# Fitting a nanobody to a surface of helices and loops

How does a binder grip a surface where oily side chains lie beside charged ones? It has to cover the first kind without stranding the second away from water. The target here, a pyridoxamine 5'-phosphate oxidase N-terminal domain-containing protein from Chloroflexota, offers helices rich in aromatic and aliphatic residues, flanked by strands, loops and positive charges. All structures and binding effects described here come from computation, not measurement.

Target sequence: MKFQEIGNPTYIALETFRKSGEGVVTPVWVTAENGKLYVWTLANSGKAKRIRNNGRVRIAISDARGNPKSEWVEARARVLSDPAEDQKQRERLAKKYGWQFHLFNLMGRFSRNQADHVVLEITEA

Starting nanobody: QVQLQESGGGLVQAGGSLRLSCAASGSIDSSTVTGWYRQAPGKQRELLASILRSGRANYADSVKDRFTISRDNAKNTVYLQINSLKPEDTAVYYCNSAKIYGEVIPPAYWGQGTQVTVSS

Modelled complex:
Amino acid sequence: MKFQEIGNPTYIALETFRKSGEGVVTPVWVTAENGKLYVWTLANSGKAKRIRNNGRVRIAISDARGNPKSEWVEARARVLSDPAEDQKQRERLAKKYGWQFHLFNLMGRFSRNQADHVVLEITEA
Amino acid sequence: QVQLQESGGGLVQAGGSLRLSCAASGSIDSSTVTGWYRQAPGKQRELLASILRSGRANYADSVKDRFTISRDNAKNTVYLQINSLKPEDTAVYYCNSAKIYGEVIPPAYWGQGTQVTVSS
């Protein structure tokens, strides 16, 4: 399965890798723009930390629990920490996910750590 | 797994109050958040308030002075008290429950809701 065949699905399973080589799979929301995929995640998340160390990732179309619905695709990811990129991703997420995104933000008020988010840019390997 | 039923709507004069109920028929765990929403004709559905099983609540700025969300865990019911009602509050009101799966929320099925009509 080619990277471009992922398209703009509701969820992807994102596999990121520890220094040991062990993969960690998490479900994520995703937006597509200009042949690239964008994921919004906490700046201090394990996936952001792992991608800063190793930009190799694998992705698959998935359900909300992270169960794959497609073959896995090799890809590259990098962390974008620019506030302008964060604002663009928030706008894309609001348009794509509507009430789910707004509930997610309101649920963030329950969090003890309201840490900033970063954007993961995912491209063809 | 959780089935939700909204009730308590009706016709009310401006300045009046209503208590909306959201009764659940399934189990609710600590990771579940229940939200109250409304949708006026021709408008997008808007989130008004949310509450955790613990009772911790949050409000949209537009309603924080007039609306109160609460829960009765023994009755498995979430309430929305809506006070000082204005004609602009006329809408169908919905409740929904969602589980936190890391940084995603699954899609939900919306029921028919409960109509609130505020006369001037």
């Amino acid at each position: 399965m080619k990277f471009q065949e992922i398209g703009n699905p509701t969820y992807i399973a994102l596999e990121t890798f520890r220094k040991s080589g062990e993969g960690v799979v998490t479900p994520v929301w995703v937006t597509a723009e200009n042949g690239k995929l964008y994921v919004w995640t906490l700046a201090n998340s394990g996936k952001a930390k792992r991608i800063r160390n190793n930009g190799r990732v694998r992705i698959a179309i998935s359900d909300a629990r992270g169960n794959p619905k497609s073959e896995w695709v090799e890809a590259r990811a990098r962390v974008l920490s620019d506030p302008a990129e964060d604002q663009k991703q928030r706008e894309r997420l609001a348009k794509k996910y509507g009430w789910q995104f707004h509930l997610f933000n309101l649920m963030g008020r329950f969090s003890r750590n309201q840490a900033d988010h970063v954007v993961l840019e995912i491209t063809e390997a | 797994q959780v089935q939700l039923q909204e009730s308590g709507g009706g016709l009310v004069q401006a300045g009046g109050s209503l208590r909306l109920s959201c009764a659940a028929s399934g189990s609710i765990d600590s990771s579940t958040v229940t939200g109250w929403y409304r949708q006026a004709p021709g408008k997008q559905r808007e989130l008004l308030a949310s509450i955790l099983r613990s009772g911790r609540a949050n409000y949209a700025d537009s309603v924080k002075d007039r609306f109160t969300i609460s829960r009765d865990n023994a009755k498995n019911t979430v309430y929305l008290q809506i006070n000082s009602l204005k004609p602009e509050d006329t809408a169908v009101y919905y409740c929904n429950s969602a589980k936190i799966y890391g940084e995603v929320i699954p899609p939900a099925y919306w029921g028919q809701g409960t109509q609130v009509t505020v006369s001037s």

Residues are numbered sequentially along each chain, not by an antibody scheme. Each trial mutates the working design, the best so far, and is compared with it.

## 1. Ile105→Arg

Does Ile105→Arg in the binder's CDR3 leave affinity intact? No, predicted affinity drops. Isoleucine rests against the target's Trp29, Gln100, Leu103 and Phe104, while its backbone hydrogen-bonds to Tyr11 and Gln100. The arginine variant finds no reliable placement, perhaps because these largely oily surroundings suit a charge poorly.

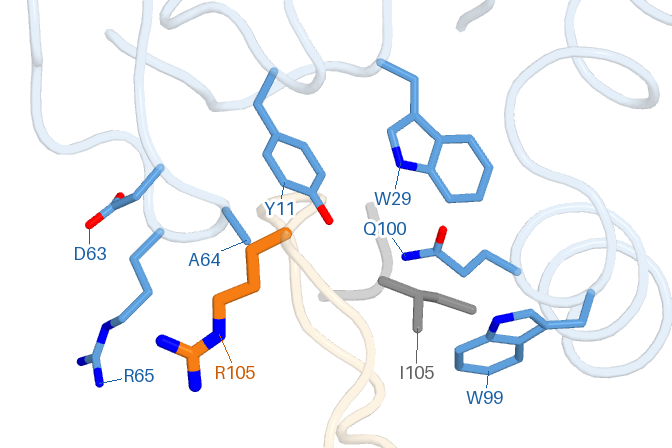
Ile105→Arg overlaid on the earlier pose near Tyr11, Trp29 and Gln100, with the old side chain gray, the new one orange and target residues blue. Throughout, dashed lines are the polar contacts of just the one model drawn; the text follows the consensus of the predictions, so the two can differ.

## 2. Leu52→Tyr and Tyr101→Pro

If built, would a binder with Leu52→Tyr and Tyr101→Pro beat the working design? Probably not; it is predicted to fall short. Leu52 in CDR2 has no steady partner, whereas Tyr101 in CDR3 lies against the target's Arg65. The variant's position is uncertain. Proline removes an aromatic ring and constrains the loop, but either mutation could be responsible.

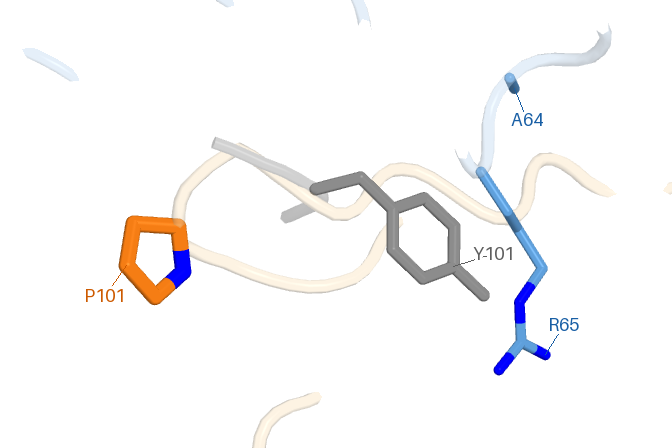
Tyr101→Pro overlaid on the earlier pose, beside target Ala64 and Arg65.

## 3. Pro107→Val

Does Pro107→Val in CDR3 improve binding, or is it a liability? It is a predicted liability. Proline leans on the target's Tyr11, and with valine no dependable pose emerges. Valine is similar in size and also nonpolar, so the contacts offer little explanation.

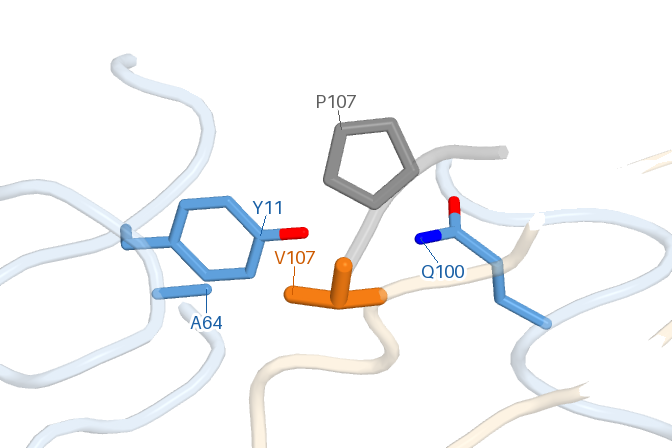
Pro107→Val overlaid on the earlier pose, near target Tyr11, Ala64 and Gln100.

## 4. Val33→Ile

How does Val33→Ile in CDR1 rate for affinity: positive, negative or null? Negative, by prediction. Valine meets the target's helical Leu103 and Met107, while the isoleucine variant cannot be placed with confidence. The chemistry is unchanged, so room for an extra carbon may be lacking.

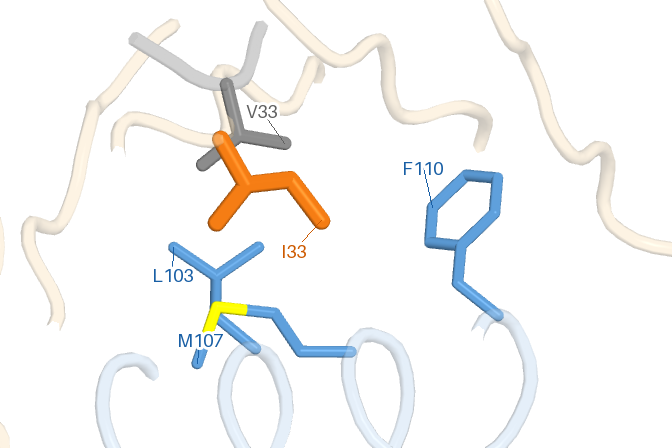
Val33→Ile beside target Leu103, Met107 and Phe110.

## 5. Pro107→Lys

Put plainly, does Pro107→Lys help or harm binding? It is predicted to help, and joins the working design. Where proline lay on the target's Tyr11, lysine only grazes Tyr11, Trp99 and Gln100. Binder Tyr101 gains contact with target Ala64, while binder Ile105 loses its backbone bond to Tyr11 and its packing on Gln100. These contacts do not explain the gain, though flexible lysine may settle more easily here than proline or branched valine.

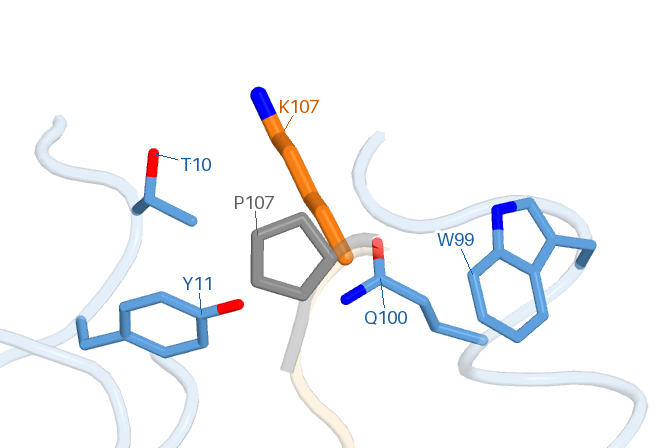
Pro107→Lys near target Tyr11, Trp99 and Gln100.

## 6. Ile105→Phe

What effect does Ile105→Phe have on binding? A strongly unfavourable one, in the model. Isoleucine now nestles among the target's Trp29, Trp99, Leu103 and Phe104, and phenylalanine leaves the binder without a convincing pose. Together with the arginine result, this suggests that the space wants something compact as well as nonpolar.

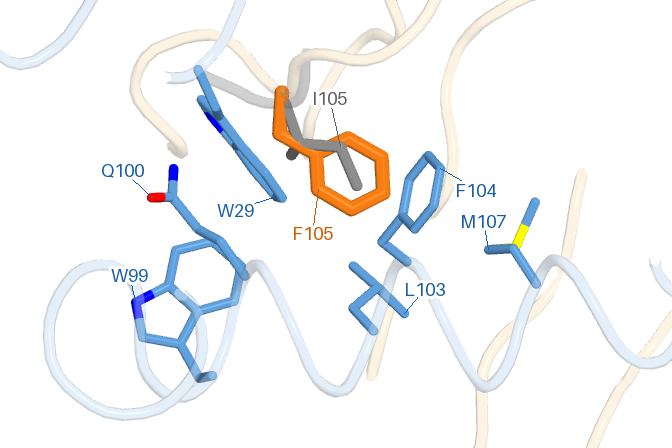
Ile105→Phe among target Trp29, Trp99, Leu103 and Phe104.

## 7. Pro106→Leu

Does affinity hold up under Pro106→Leu in CDR3? Predicted affinity actually rises sharply, and the mutation is kept. Proline touches the target's Ala64, and leucine reaches Arg65 too. Binder Ala98 gains target Trp99, binder Ile100 moves from Met107 to Phe104, and binder Ile105 regains Gln100. In exchange, binder Tyr101 leaves Ala64 and binder Glu103 loses its hydrogen bond to the Leu42 backbone. Such widespread shifts suggest that removing proline's ring lets the loop reseat.

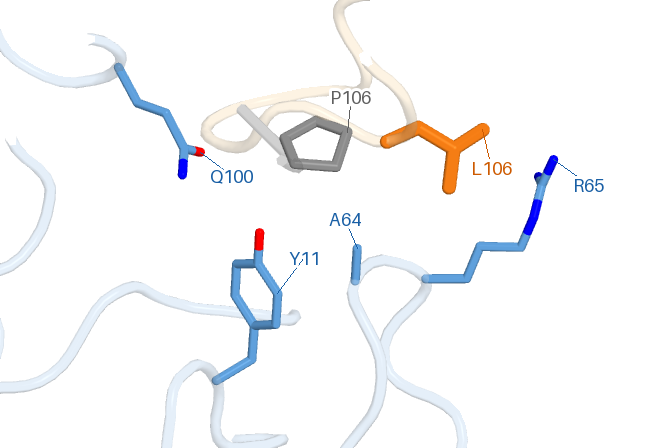
Pro106→Leu beside target Ala64 and Arg65.

## 8. Ala108→Ser

Would an Ala108→Ser variant outdo the working design? Probably not; they are predicted to be about even, and alanine stays. Both small side chains sit against the target's Trp99, so this CDR3 position seems indifferent to an added hydroxyl.

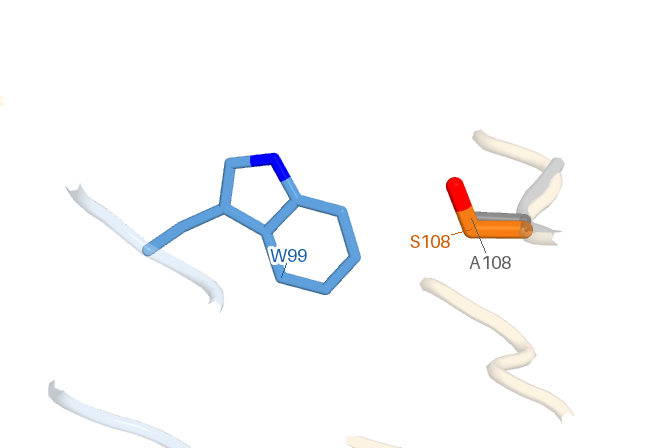
Ala108→Ser against target Trp99.

## 9. Ser50→Asp

Is Ser50→Asp in CDR2 an improvement or a liability? Neither; it is computed to be roughly neutral and is not kept. Serine brushes the target's Leu103, Leu106 and Met107. Aspartate presses on Leu103, and binder Ile100 recovers Met107. The added contact may be offset by the cost of placing a charge beside oily residues.

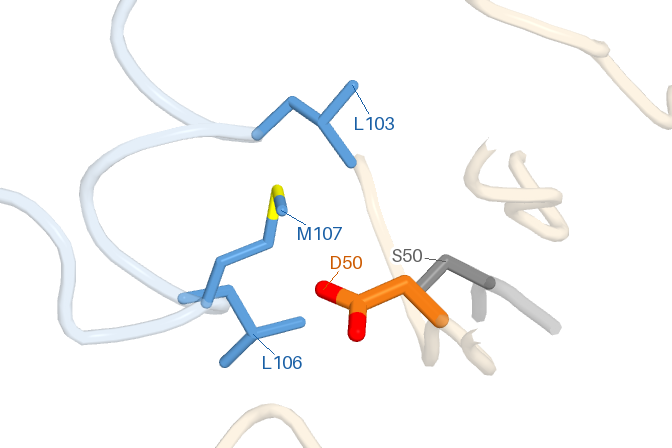
Ser50→Asp facing target Leu103, Leu106 and Met107.

## 10. Val33→Thr and Leu106→Pro

Are the binder mutations Val33→Thr and Leu106→Pro together positive, negative or null for predicted affinity? Negative, most likely. Threonine keeps valine's contacts with the target's Leu103 and Met107, proline keeps leucine's with Ala64 and Arg65, and binder Ile100 gains Met107. Contacts alone do not explain the decline. Restoring proline undoes an earlier gain, but threonine's hydroxyl beside nonpolar residues could also cost something.

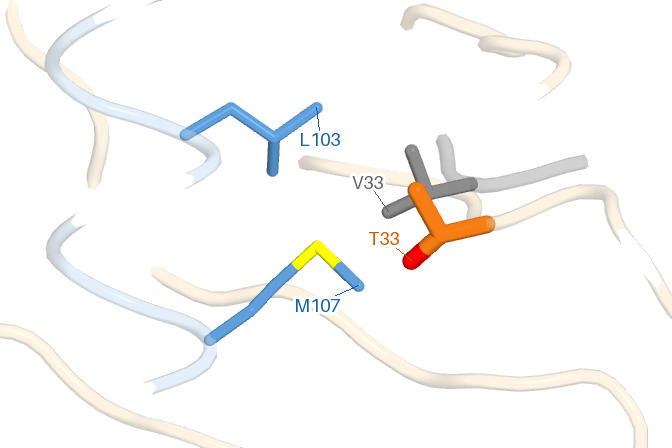
Val33→Thr beside target Leu103 and Met107.

## 11. Asn96→Arg

Does Asn96→Arg at the base of CDR3 help or harm? It harms predicted binding. Both residues contact the target's Trp99. Binder Glu103 gains packing and a hydrogen bond with target Leu42, while binder Val104 loses Ala64. Arginine can lie favourably on a tryptophan ring, but its length or charge may be awkward here.

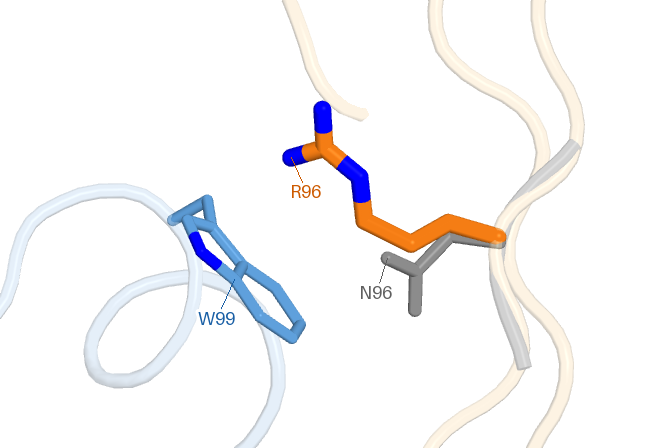
Asn96→Arg beside target Trp99, with the old binder overlaid on the new pose.

## 12. Val104→Tyr

How is the effect of Val104→Tyr in CDR3 best described? Unfavourable: modelled binding suffers. Valine touches the target's Tyr11 and Ala64. Tyrosine spreads over Tyr11, Pro27, Val28 and Trp29 and hydrogen-bonds to the Pro27 backbone, but binder Glu103 loses its salt bridge to target Lys47. The broader contact may come at the expense of that charge pair.

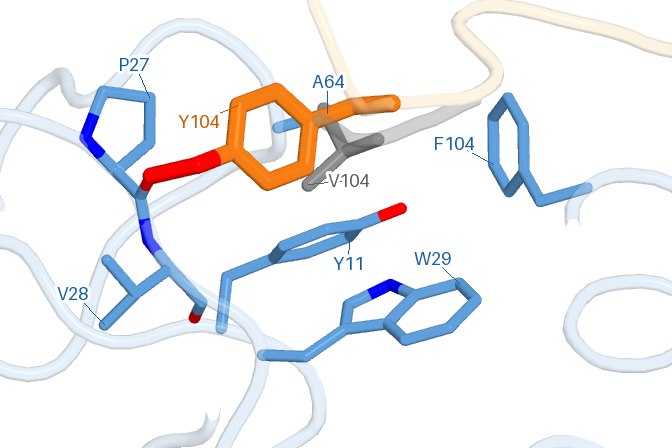
Val104→Tyr among target Tyr11, Pro27, Val28 and Trp29.

## 13. Asn96→Arg and Ile100→Phe

Do Asn96→Arg and Ile100→Phe in CDR3 leave affinity intact? No, predicted affinity falls steeply. Arginine again meets the target's Trp99, and phenylalanine adds Met107 to isoleucine's contact with Phe104. Binder Glu103 again engages Leu42, and binder Ile105 gains Trp29. Arginine alone costs less, so phenylalanine probably deepens the loss, for reasons the added contacts do not reveal.

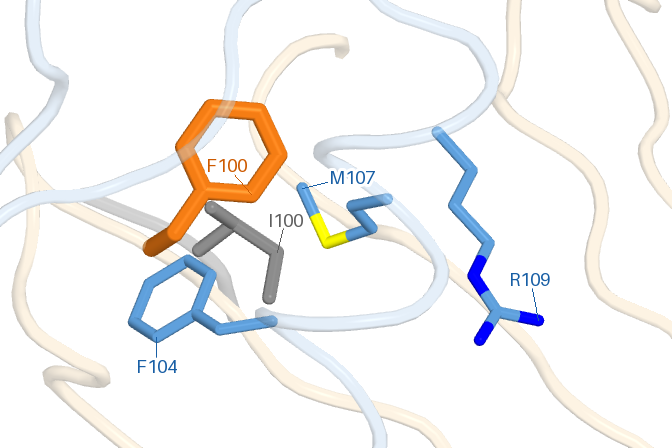
Ile100→Phe near target Phe104, Met107 and Arg109.

## 14. Ala98→Tyr and Ile105→Gln

Would a variant with Ala98→Tyr and Ile105→Gln in CDR3 bind better? Probably not; it is predicted to fall far short. Alanine lies on the target's Trp99, and isoleucine on Trp99, Gln100 and Phe104. No trustworthy pose remains. Added bulk at binder position 98 and polarity at 105 are both plausible causes, and this trial cannot separate them.

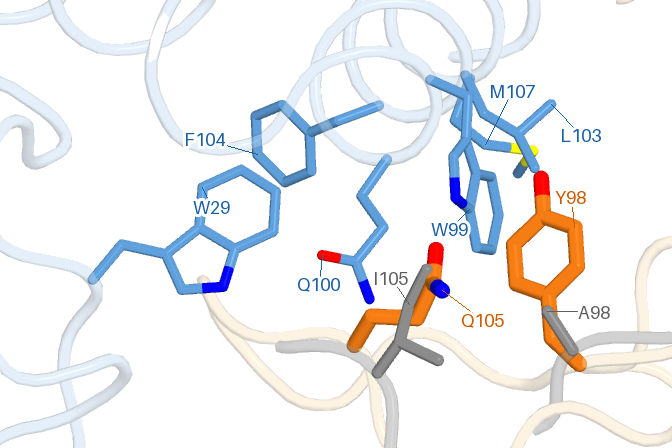
Ala98→Tyr and Ile105→Gln near target Trp99, Gln100, Leu103 and Phe104.

## 15. Ala98→Trp

Does Ala98→Trp improve binding, or is it a liability? It is a severe predicted liability. Alanine's methyl group fits against the target's Trp99, whereas the tryptophan variant has no settled placement. A large ring probably cannot fit there, which would also be consistent with the tyrosine variant.

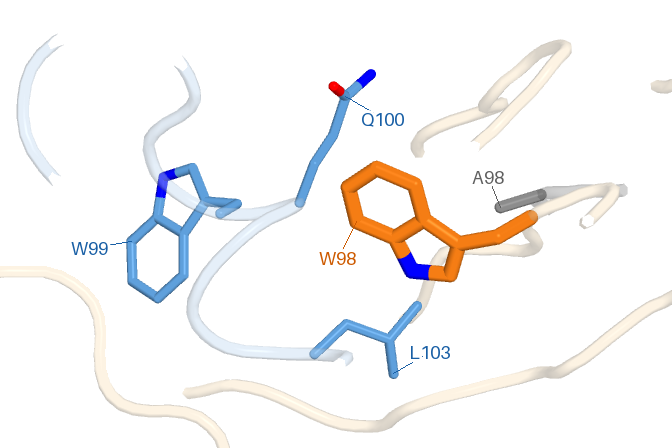
Ala98→Trp near target Trp99, Gln100 and Leu103.

## 16. Ser50→Ile and Leu106→Ala

How do the binder mutations Ser50→Ile and Leu106→Ala rate for predicted affinity? Positive, most likely, and both are carried forward. Where serine only skimmed the target helix, isoleucine sits firmly on its Leu103, Leu106, Met107 and Phe110. Alanine retains just a light touch on leucine's partners, Ala64 and Arg65.

In CDR2, Leu52 now meets target Phe110, Arg56 hydrogen-bonds to the Phe110 backbone, and the Tyr59 backbone bonds to target Arg109. Binder Val33, Ala98 and Val104 lose Leu103, Trp99 and Ala64, respectively. Better coverage of the oily helix is a plausible reason for the gain, though neither mutation is tested alone.

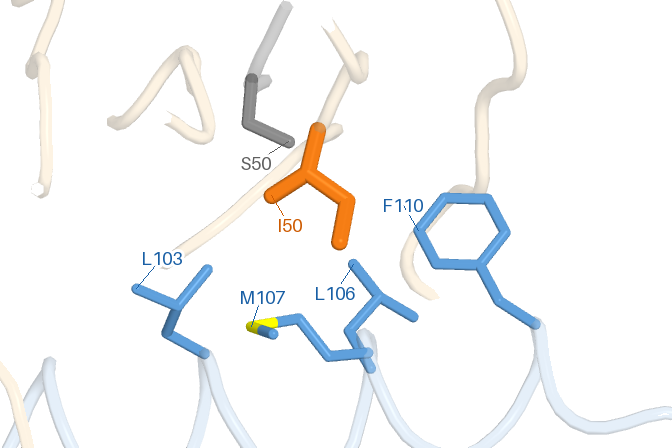
Ser50→Ile facing target Leu103, Leu106, Met107 and Phe110.

## 17. Tyr101→Arg

In plain terms, does Tyr101→Arg help or harm? It is expected to harm binding. Tyrosine lies against the target's Pro27 and Arg65. Arginine keeps only Arg65 and brings its own positive charge close to it, so repulsion probably compounds the loss of the ring.

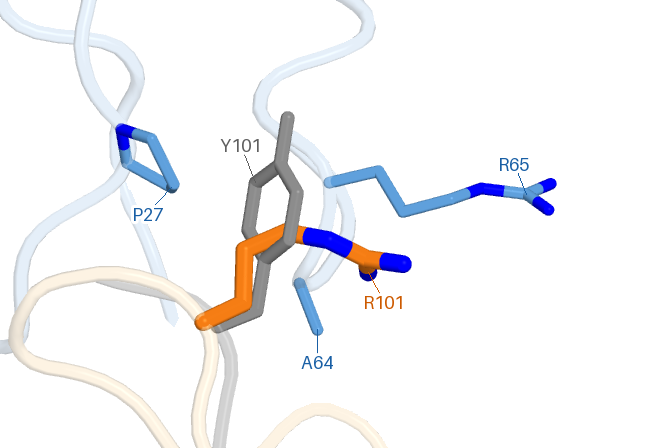
Tyr101→Arg near target Pro27, Ala64 and Arg65.

## What does this target want from a binder?

The best design overall comes from trial 16 and differs from the start by Ser50→Ile, Pro106→Ala and Pro107→Lys. It is predicted to bind far better than the starting nanobody, with a confidently modelled interface.

Final sequence: QVQLQESGGGLVQAGGSLRLSCAASGSIDSSTVTGWYRQAPGKQRELLAIILRSGRANYADSVKDRFTISRDNAKNTVYLQINSLKPEDTAVYYCNSAKIYGEVIAKAYWGQGTQVTVSS

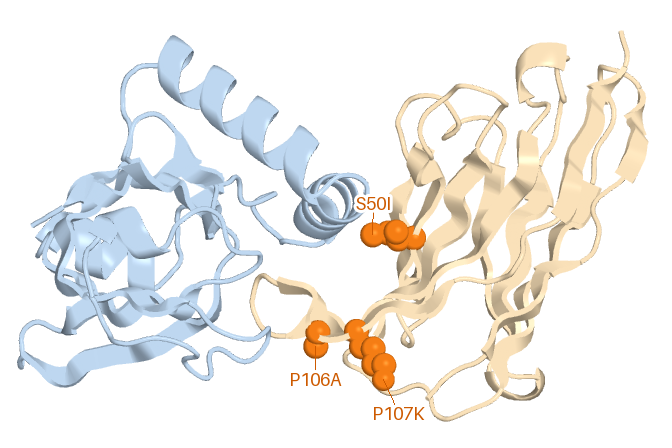
The final complex, with the target pale blue, the binder pale orange and side chains that differ from the start as orange spheres.

The predictions favor close nonpolar coverage of the target's helical face. Binder Val33, Leu47, Ile50, Leu52 and Ile100 cover the stretch from His102 to Phe110, while binder Tyr37 and Trp110 help enclose target Trp99. Compact side chains are preferred nearby: valine at binder positions 33 and 104, isoleucine at 100 and 105, and alanine at 98, with alanine or serine at 108.

Around that core, the favored design answers positive charges with acids, pairing binder Glu103 with target Lys47 and binder Asp61 with target Arg109, and sets the neutral ring of binder Tyr101 against target Arg65. Leucine or alanine at binder position 106 and lysine at 107 appear in better-scoring designs than the original prolines do.

The predictions argue against large rings at binder positions 98, 100, 104 and 105, and against arginine at 96, 101 and 105. Extra contact is no guarantee of better predicted binding, especially when it disturbs an existing charge pair.